# Designing a minibinder against a Noviherbaspirillum YybH family protein

The target was a YybH family protein from Noviherbaspirillum.

Target sequence: MFNKIILSSAFLALSGCASIEMSDAGVRQGMSAFQEAFNRQDSPSLAMVYAEDARLMPSNVPMLAGRAGIQSFWQARFNQGLSHIEKTPIEIQMLGLTAIEMSRYVVTVGERKVQGKDILVWRQGTDGKWRIVADIWNNDHPL

Starting binder sequence: MQVIIDLKDEETVLDALRDAFENLDDDDDFIEVYIVDDKGDAFFAAINLALVDGSEDEIRRLAAKYYREALKYR

Here is the predicted structure of the unmutated complex.
Amino acid sequence: MFNKIILSSAFLALSGCASIEMSDAGVRQGMSAFQEAFNRQDSPSLAMVYAEDARLMPSNVPMLAGRAGIQSFWQARFNQGLSHIEKTPIEIQMLGLTAIEMSRYVVTVGERKVQGKDILVWRQGTDGKWRIVADIWNNDHPL
Amino acid sequence: MQVIIDLKDEETVLDALRDAFENLDDDDDFIEVYIVDDKGDAFFAAINLALVDGSEDEIRRLAAKYYREALKYR
């Protein structure tokens, strides 16, 4: 009975090692952390998904630089009714310690749903974590 | 209200914030502040008008704080 369990563990070990080395799992973990923090309106946790030197590029305003300003930006948008995001990845291109994510999004602002698309550039830090270094988006339609 | 300020000195930030507070509409809930450096990078802060009065002391405090923060990202 216990011999079957041991054989199953051996298969998992081999498969797990190969899968981890090739995958976009670190970026996808960061994307999940982003969406979870966003959907809680948790601007401190959301800001931690960004690198300290990250840039945010919202429409119709100057480009933002730095985690502290990015935290304040998202907090201000949450206070104005931004409450939910659903992101659907189109493509994640892994380029060594850099990754390019292209996604579609649907956000909820008050009672409205607003659709758009974004490109995020991710960087793997020396701590092994993937963080956003550039985030640009635009809506499909004017607000 | 949105305020876009060139990163020059603290007095430039202070003067811009004074002007913003003088020109608030009744339905303004926030002042969104962008301080832009010579590379085009902006520091962002939002002033929640329910939590911050427009006293001279408070405007000076915010201007000093935001100027210092904007310098960190040059």
């Amino acid at each position: 009975m216990f011999n079957k369990i041991i054989l199953s563990s051996a298969f998992l070990a081999l498969s797990g090692c190969a899968s981890i080395e090739m995958s976009d799992a670190g970026v996808r973990q960061g994307m999940s952390a982003f969406q979870e923090a966003f959907n809680r309106q948790d601007s401190p946790s959301l800001a931690m998904v960004y690198a300290e030197d990250a840039r945010l590029m919202p429409s119709n305003v100057p480009m933002l630089a730095g985690r502290a300003g990015i935290q304040s930006f998202w907090q201000a948008r949450f206070n104005q009714g931004l409450s939910h995001i659903e992101k659907t990845p189109i493509e994640i291109q892994m380029l060594g310690l850099t990754a390019i994510e292209m996604s579609r999004y649907v956000v909820t602002v008050g009672e409205r749903k607003v659709q758009g698309k974004d490109i995020l550039v991710w960087r793997q830090g020396t701590d092994g974590k993937w963080r956003i270094v550039a985030d640009i988006w635009n809506n499909d339609h004017p607000l | 209200m949105q305020v876009i300020i060139d990163l020059k000195d603290e007095e430039t930030v202070l003067d811009a914030l004074r002007d913003a507070f003088e020109n608030l509409d009744d339905d303004d809930d926030f002042i969104e502040v962008y301080i832009v450096d010579d590379k085009g990078d902006a520091f962002f802060a939002a002033i929640n008008l329910a939590l911050v009065d427009g006293s001279e002391d408070e405007i000076r405090r915010l201007a000093a704080k935001y100027y210092r923060e904007a310098l960190k990202y040059r």

Every structure here was computed, and every binding outcome was inferred from those predictions rather than measured.

## The binder's second and third strands

Round 1 tried Y34→I on the binder's second strand, and predicted affinity decreased. The tyrosine had rested against V61, P62 and L64 in a target loop, whereas the isoleucine variant could not be docked with confidence. Isoleucine is hydrophobic too, but probably lacks the reach and flat surface to cover that patch. The starting design remained the incumbent, the design to beat.

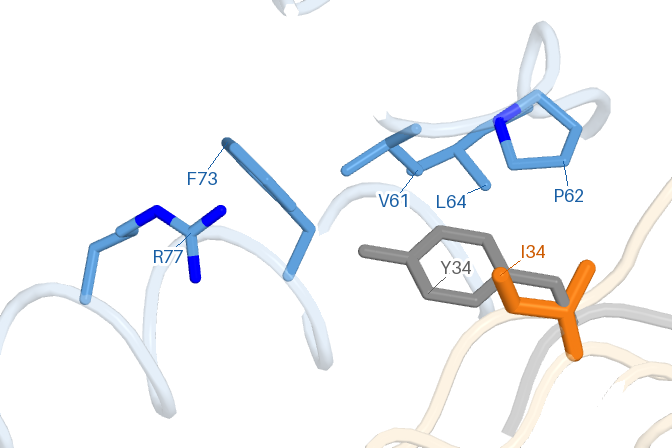
Y34→I beside target V61, P62, L64, F73 and R77, with the old side chain in gray, the new one in orange and target residues in blue. Dashes in these pictures mark polar contacts in a single prediction; the text counts only contacts that most of the models share.

Round 2 paired F30→T on the second strand with A42→W on the third. The variant was far less likely to bind, by the model, and was dropped. F30 had lain against target N79 and Q80, while A42 had made backbone-to-backbone hydrogen bonds with target M63 and A65. No reliable complex emerged. Tryptophan may have crowded that backbone pairing, though the two mutations could not be separated.

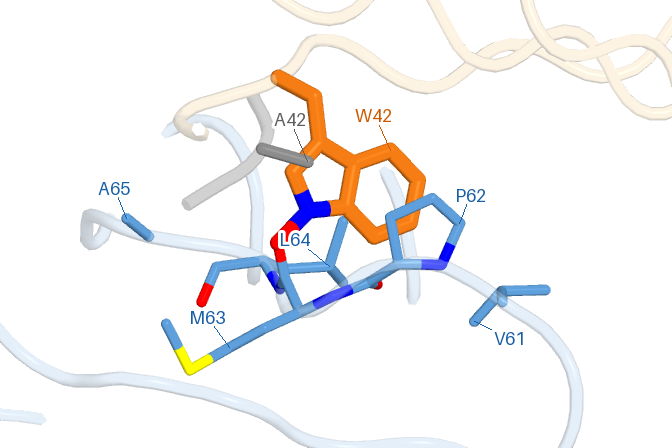
A42→W with target V61, P62, M63, L64 and A65.

With V36→F and F43→W in round 3, predicted affinity fell sharply, so neither was kept. V36 had sat against target P62, and F43, on the third strand, had only grazed target G69. Both side chains grew, and either might have obstructed a close approach, but the variant's placement was too uncertain to tell.

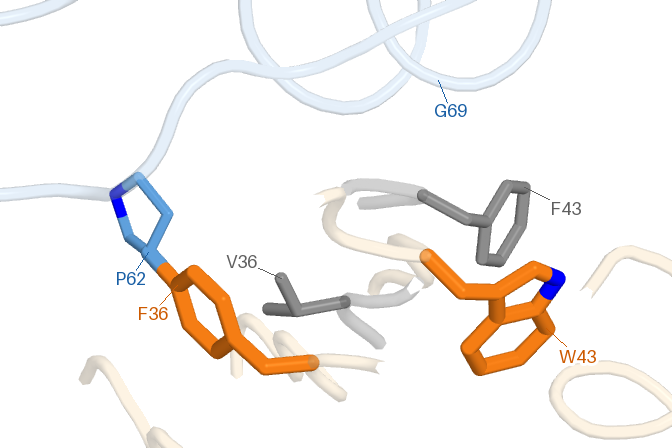
V36→F and F43→W near target P62 and G69.

## Facing the target's helix

Round 4 combined Q2→K on the first strand with F44→Y on the third. This design was predicted to bind more tightly and became the incumbent. Where Q2 had skimmed target V61, K2 settled against it, plausibly using the hydrocarbon stretch of its side chain. Y44 kept the phenylalanine's contacts with target L64 and the helix residues G69, S72, F73 and A76. The gain came despite the loss of a hydrogen bond from binder E32 to target Q80, and could not be assigned to either mutation alone.

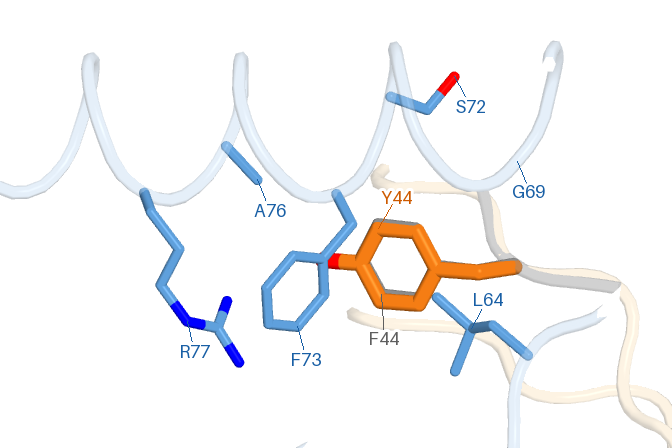
F44→Y among target L64, G69, S72, F73, A76 and R77.

Y44→N, in round 5, produced a large decrease in predicted affinity and was discarded. The model no longer found a convincing arrangement for the two proteins. Target G69, S72 and A76 have little or no side chain, leaving room for a ring to lie close to the helix, and a short, polar asparagine probably could not fill that space.

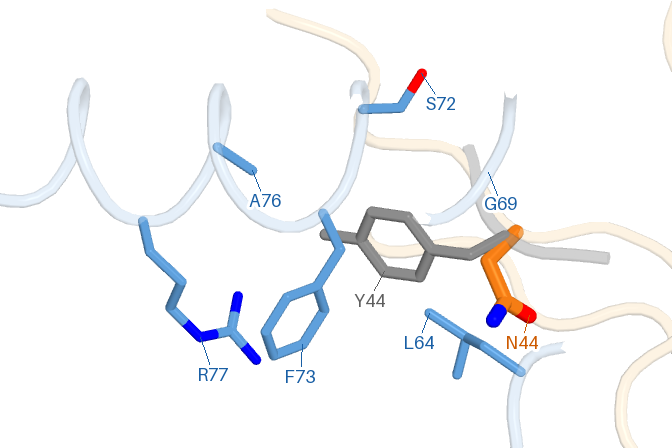
Y44→N, overlaid on the earlier design's pose, with target L64, G69, S72, F73, A76 and R77.

Round 6 introduced Y44→D along with Y73→T in the binder's second helix, and the variant was predicted to bind much more weakly. Binder Y73 had contacted target A65 and G66, but neither new residue could be placed reliably. Swapping the ring at 44 for a charge beside a largely nonpolar surface could explain the drop, leaving the effect of Y73→T unknown. The incumbent stood.

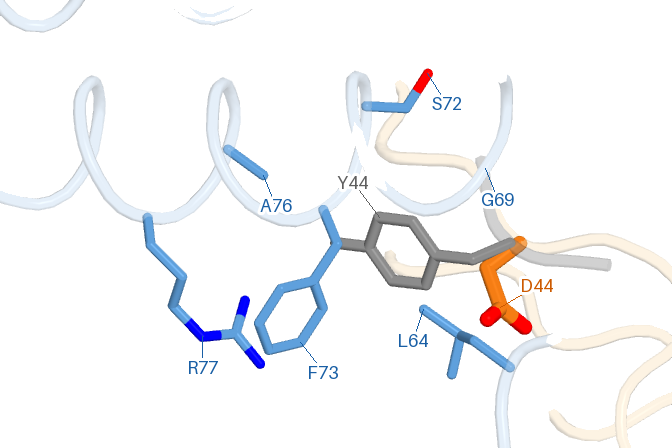
Y44→D, superimposed on the earlier design's pose, with target L64, G69, S72, F73, A76 and R77.

In round 7, F30→L and F43→H together increased predicted affinity, and both were carried forward. L30 brushed target A76 and Q80, in place of the phenylalanine's firmer contact with N79 and Q80. At 43, a faint contact shifted from target G69 to A65. Elsewhere, binder A42 gained contact with target P62, while Y44 lost target A76 and Y73 lost target G66. The binder may have reseated slightly, but these mixed changes did not clearly explain the gain.

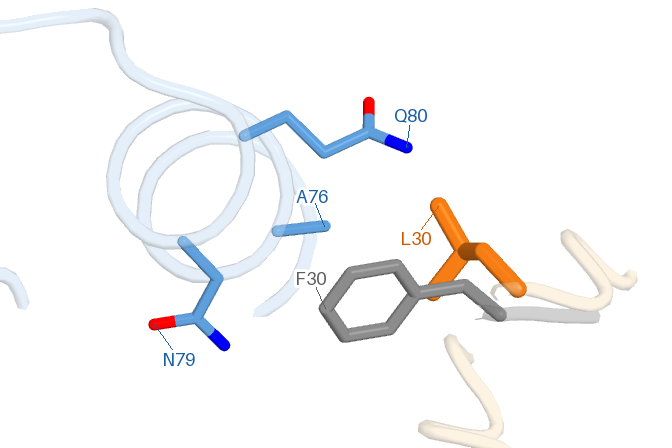
F30→L next to target A76, N79 and Q80.

## Charged and polar positions

Round 8 tested R68→K in the binder's second helix, and predicted affinity was essentially unchanged. Neither side chain made lasting contact with the target, and the swap preserved the positive charge, so there was little reason to expect a difference. The incumbent kept R68.

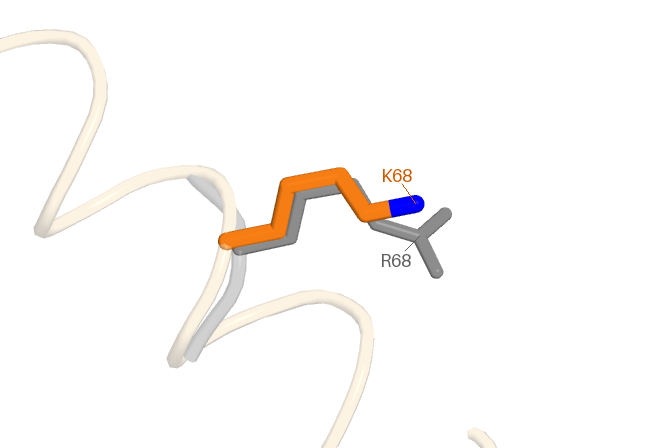
R68→K, with no target residue close enough to be drawn.

D29→K reversed a charge in a binder loop in round 9, leaving the design about as likely to bind, by the model. The aspartate had hydrogen-bonded to target Q80, and the lysine found no regular partner. That bond apparently contributed little, as is common where water can take over a polar contact. The mutation was not adopted.

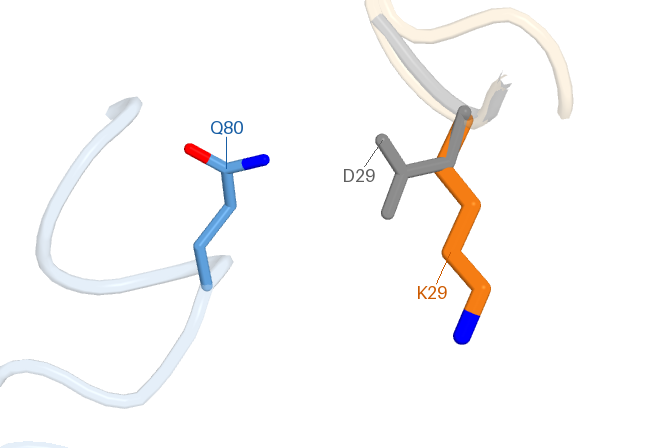
D29→K near target Q80.

Predicted affinity also held roughly level in round 10, with N48→D on the third strand. The asparagine had no consistent target contact, and the aspartate just reached target N79. So glancing an encounter seemed to add nothing useful, and the incumbent stayed.

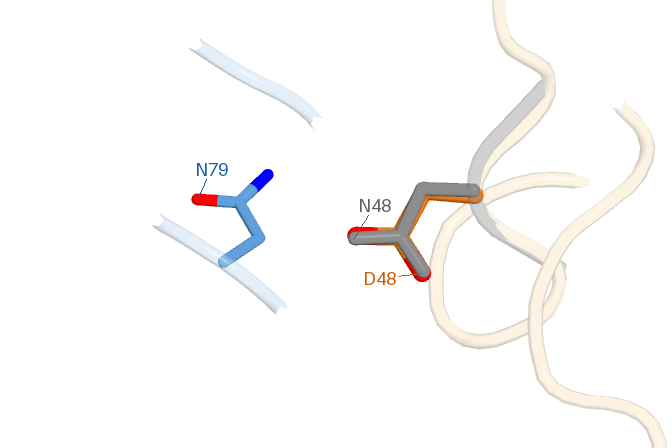
N48→D near target N79.

Round 11 shortened an acidic side chain on the second strand with E32→D. The design was predicted to bind more tightly and took over as the incumbent. Both acids formed a salt bridge with target R77, so the new contacts lay elsewhere: binder K2 gained a hydrogen bond to the backbone of target N60, and L30 pressed more closely against target Q80. Aspartate is one methylene shorter, and may have held the charge pair while letting the neighboring surfaces fit better.

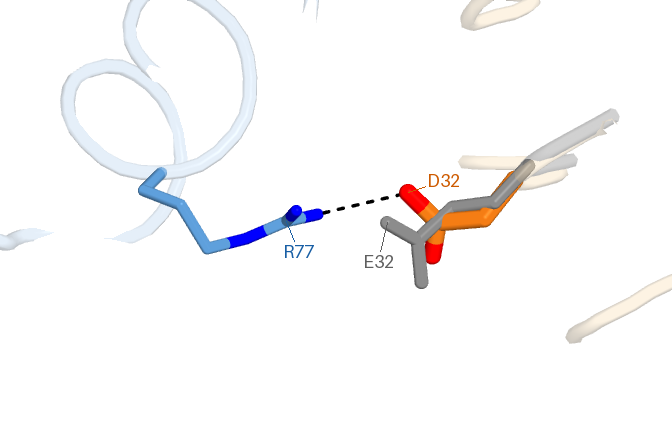
E32→D with target R77.

## Along the target's P62 loop

Round 12 brought K2→N and A42→L, which made the design far less likely to bind, by the model. K2 had engaged target N60 and V61, and A42 had nestled against P62 while pairing with the backbone of M63 and A65. The variant had no dependable binding mode and was set aside. Either lost reach at 2 or added bulk at 42 could have been responsible.

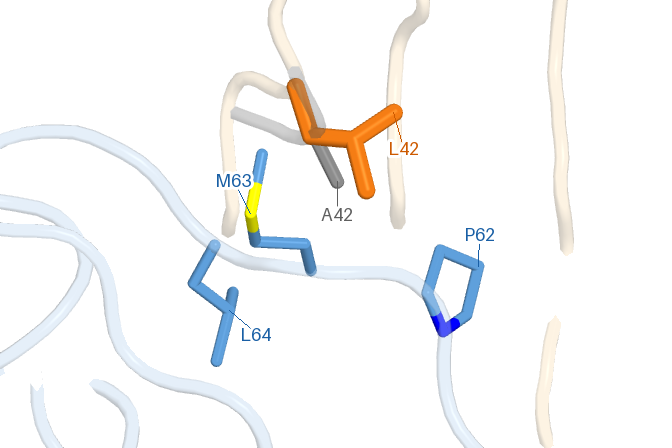
A42→L beside target P62, M63 and L64.

A42→I was tested alone in round 13, and predicted affinity dropped steeply. The model could not settle on a complex, and alanine stayed. Isoleucine can make the same backbone hydrogen bonds in principle, so its side chain was the likely obstacle. Those bonds require the two chains to lie close together, apparently leaving little room for more than a methyl group.

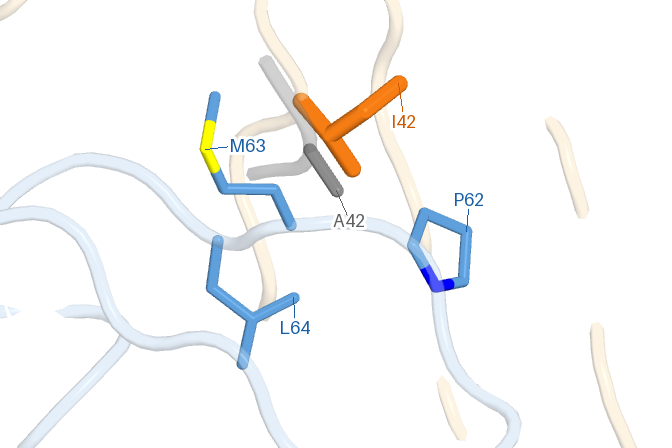
A42→I beside target P62, M63 and L64.

Round 14 put in I4→Y on the first strand together with A42→F, and the result was predicted to bind far more weakly. F42 still met target P62 and bonded to the backbone of A65, but the bond to M63 was gone. Y4 only skimmed P62, where I4 had fitted snugly. Binder K2 lost target N60 and V61, and L30 lost target A76.

New contacts appeared from binder E69 to target A68, and from binder Y73 to target E52 and G66. This pattern suggested that the added bulk had tipped the binder toward its second helix and away from the original fit. Neither mutation was retained.

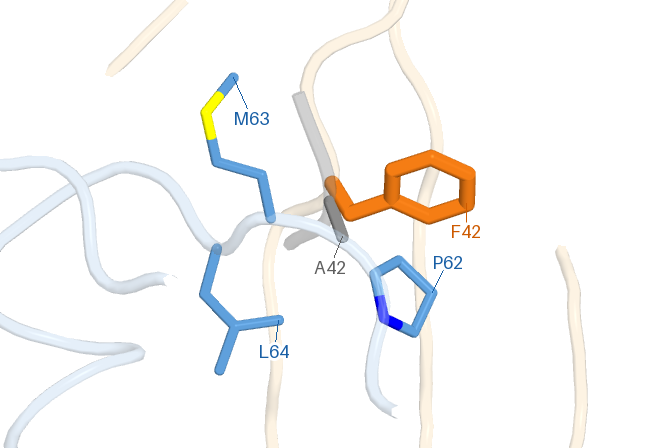
A42→F beside target P62, M63 and L64.

Round 15 tried A42→L by itself, with a large decrease in predicted affinity. Alanine's close fit against the target loop gave way to an uncertain placement. Leucine was therefore enough to cause a drop like that of round 12, even with K2 intact. Since it branches farther from the backbone than isoleucine, size seemed to matter more than branching position. The incumbent was unchanged.

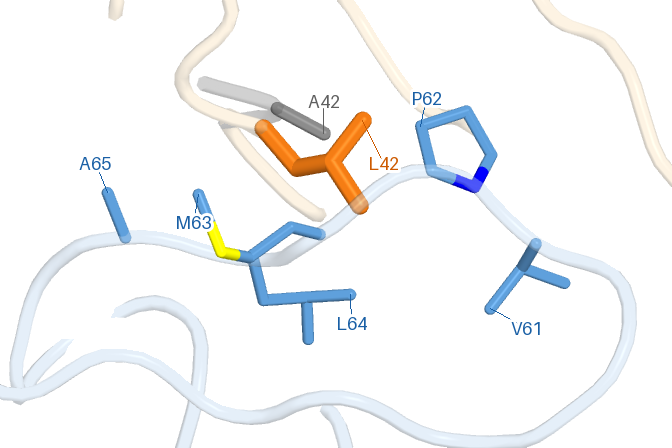
A42→L, laid onto the earlier design's pose, with target V61, P62, M63, L64 and A65.

## Across the binder's sheet

In round 16, L30→F and Y44→T gave a variant that was much less likely to bind, by the model, and it was not kept. L30 had contacted target A76 and Q80, and Y44 had covered target L64, G69, S72 and F73. The new complex was too uncertain to interpret. Earlier incumbents had carried F30, which made the missing ring at 44 the stronger suspect.

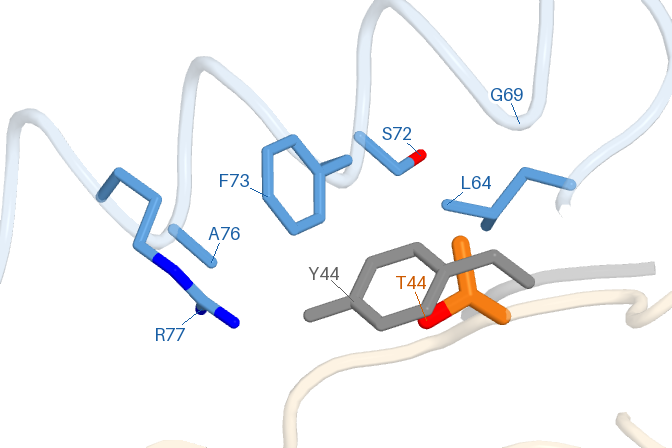
Y44→T with target L64, G69, S72, F73, A76 and R77.

Round 17 made Y34→Q, and predicted affinity decreased greatly. With glutamine in place of the ring that had covered target V61, P62 and L64, the model offered no trustworthy docking. Neither a hydrophobic isoleucine nor a polar glutamine had substituted for tyrosine, suggesting that this patch favors a broad aromatic surface. Y34 remained.

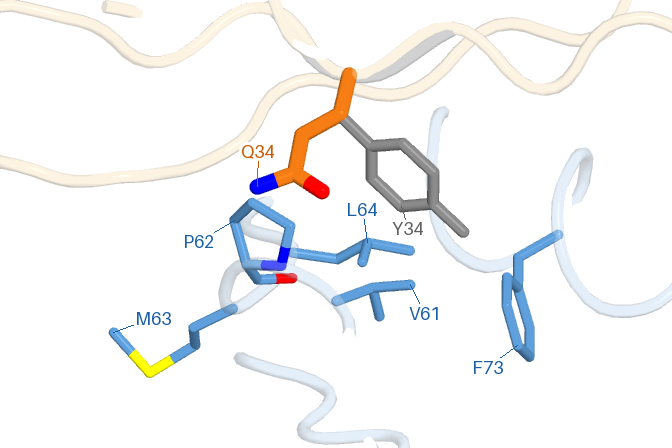
Y34→Q, overlaid on the earlier design's pose, with target V61, P62, M63, L64 and F73.

The round 18 variant, carrying D32→Q and A42→E, was predicted to bind far more weakly and was rejected. Glutamine removed the charge that had paired with target R77, and glutamate put a larger, charged group where alanine had met target P62. No clear binding mode was found. Given the other results at 42, that mutation might have sufficed, so the salt bridge's own value stayed unresolved.

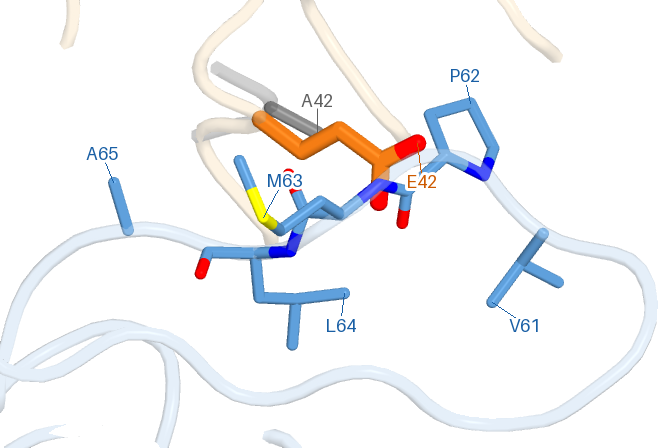
A42→E, superimposed on the earlier design's pose, with target V61, P62, M63, L64 and A65.

Round 19 tested Y44→T alone. Predicted affinity fell by a wide margin, and the incumbent held. Tyrosine's contacts with target L64, G69, S72 and F73 had no reliable counterpart in the variant. Threonine offers a hydroxyl but no ring, so this result, like the one for asparagine, pointed to the aromatic surface as the important feature.

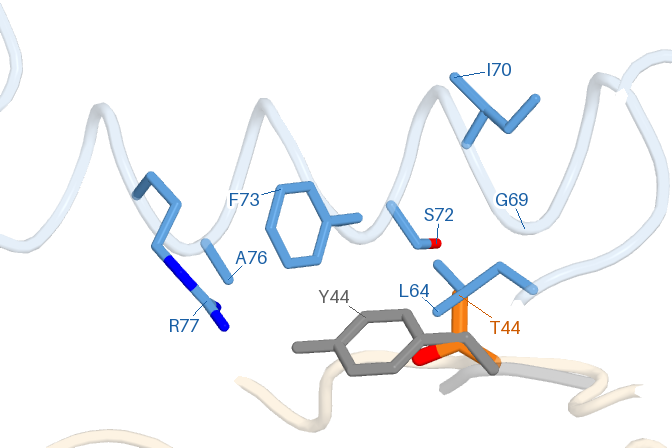
Y44→T among target L64, G69, I70, S72, F73, A76 and R77.

## What this target wants from a binder

The best design overall came from round 11. It carried Q2→K, F30→L, E32→D, F43→H and F44→Y, had a confidently modelled interface, and was predicted to bind far more tightly than the starting design.

Final binder sequence: MKVIIDLKDEETVLDALRDAFENLDDDDDLIDVYIVDDKGDAHYAAINLALVDGSEDEIRRLAAKYYREALKYR

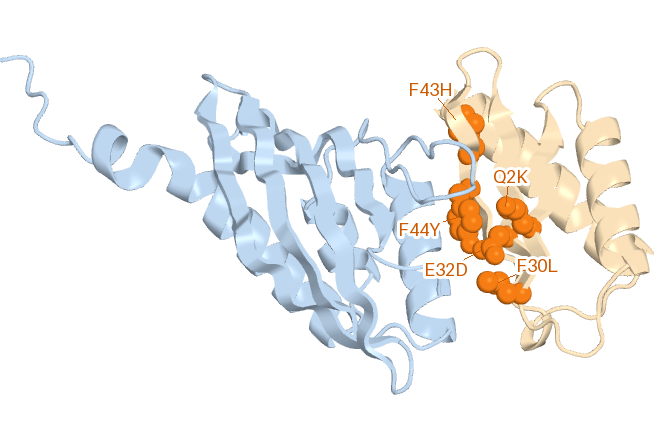
The whole final complex, with the target in pale blue, the binder in pale orange and side chains that differ from the start as orange spheres.

The predictions favor a binder whose third strand pairs closely with the backbone of target M63 and A65, with a small alanine at binder position 42. They also favor aromatic rings at two binder positions: tyrosine at 34, over target V61, P62 and L64, and tyrosine or phenylalanine at 44, against target L64, G69, S72 and F73. The compact hydrophobic binder residues I4 and V36 complete the fit around target P62.

Around that core, the model prefers aspartate to glutamate at binder position 32, opposite target R77. Binder D41 forms another salt bridge, with target R55, though it was never varied. Binder K2 reaches target N60 and V61, and L30 meets target A76 and Q80. These two, like H43, arrived in paired mutations, so their individual worth is uncertain. The substitutions tried at binder positions 29, 48 and 68 made little predicted difference.

Above all, the predictions favor keeping position 42 small and avoiding nonaromatic replacements at 34 and 44. Extra bulk at 4, 36 or 43 also deserves caution, although it was tested only alongside other mutations.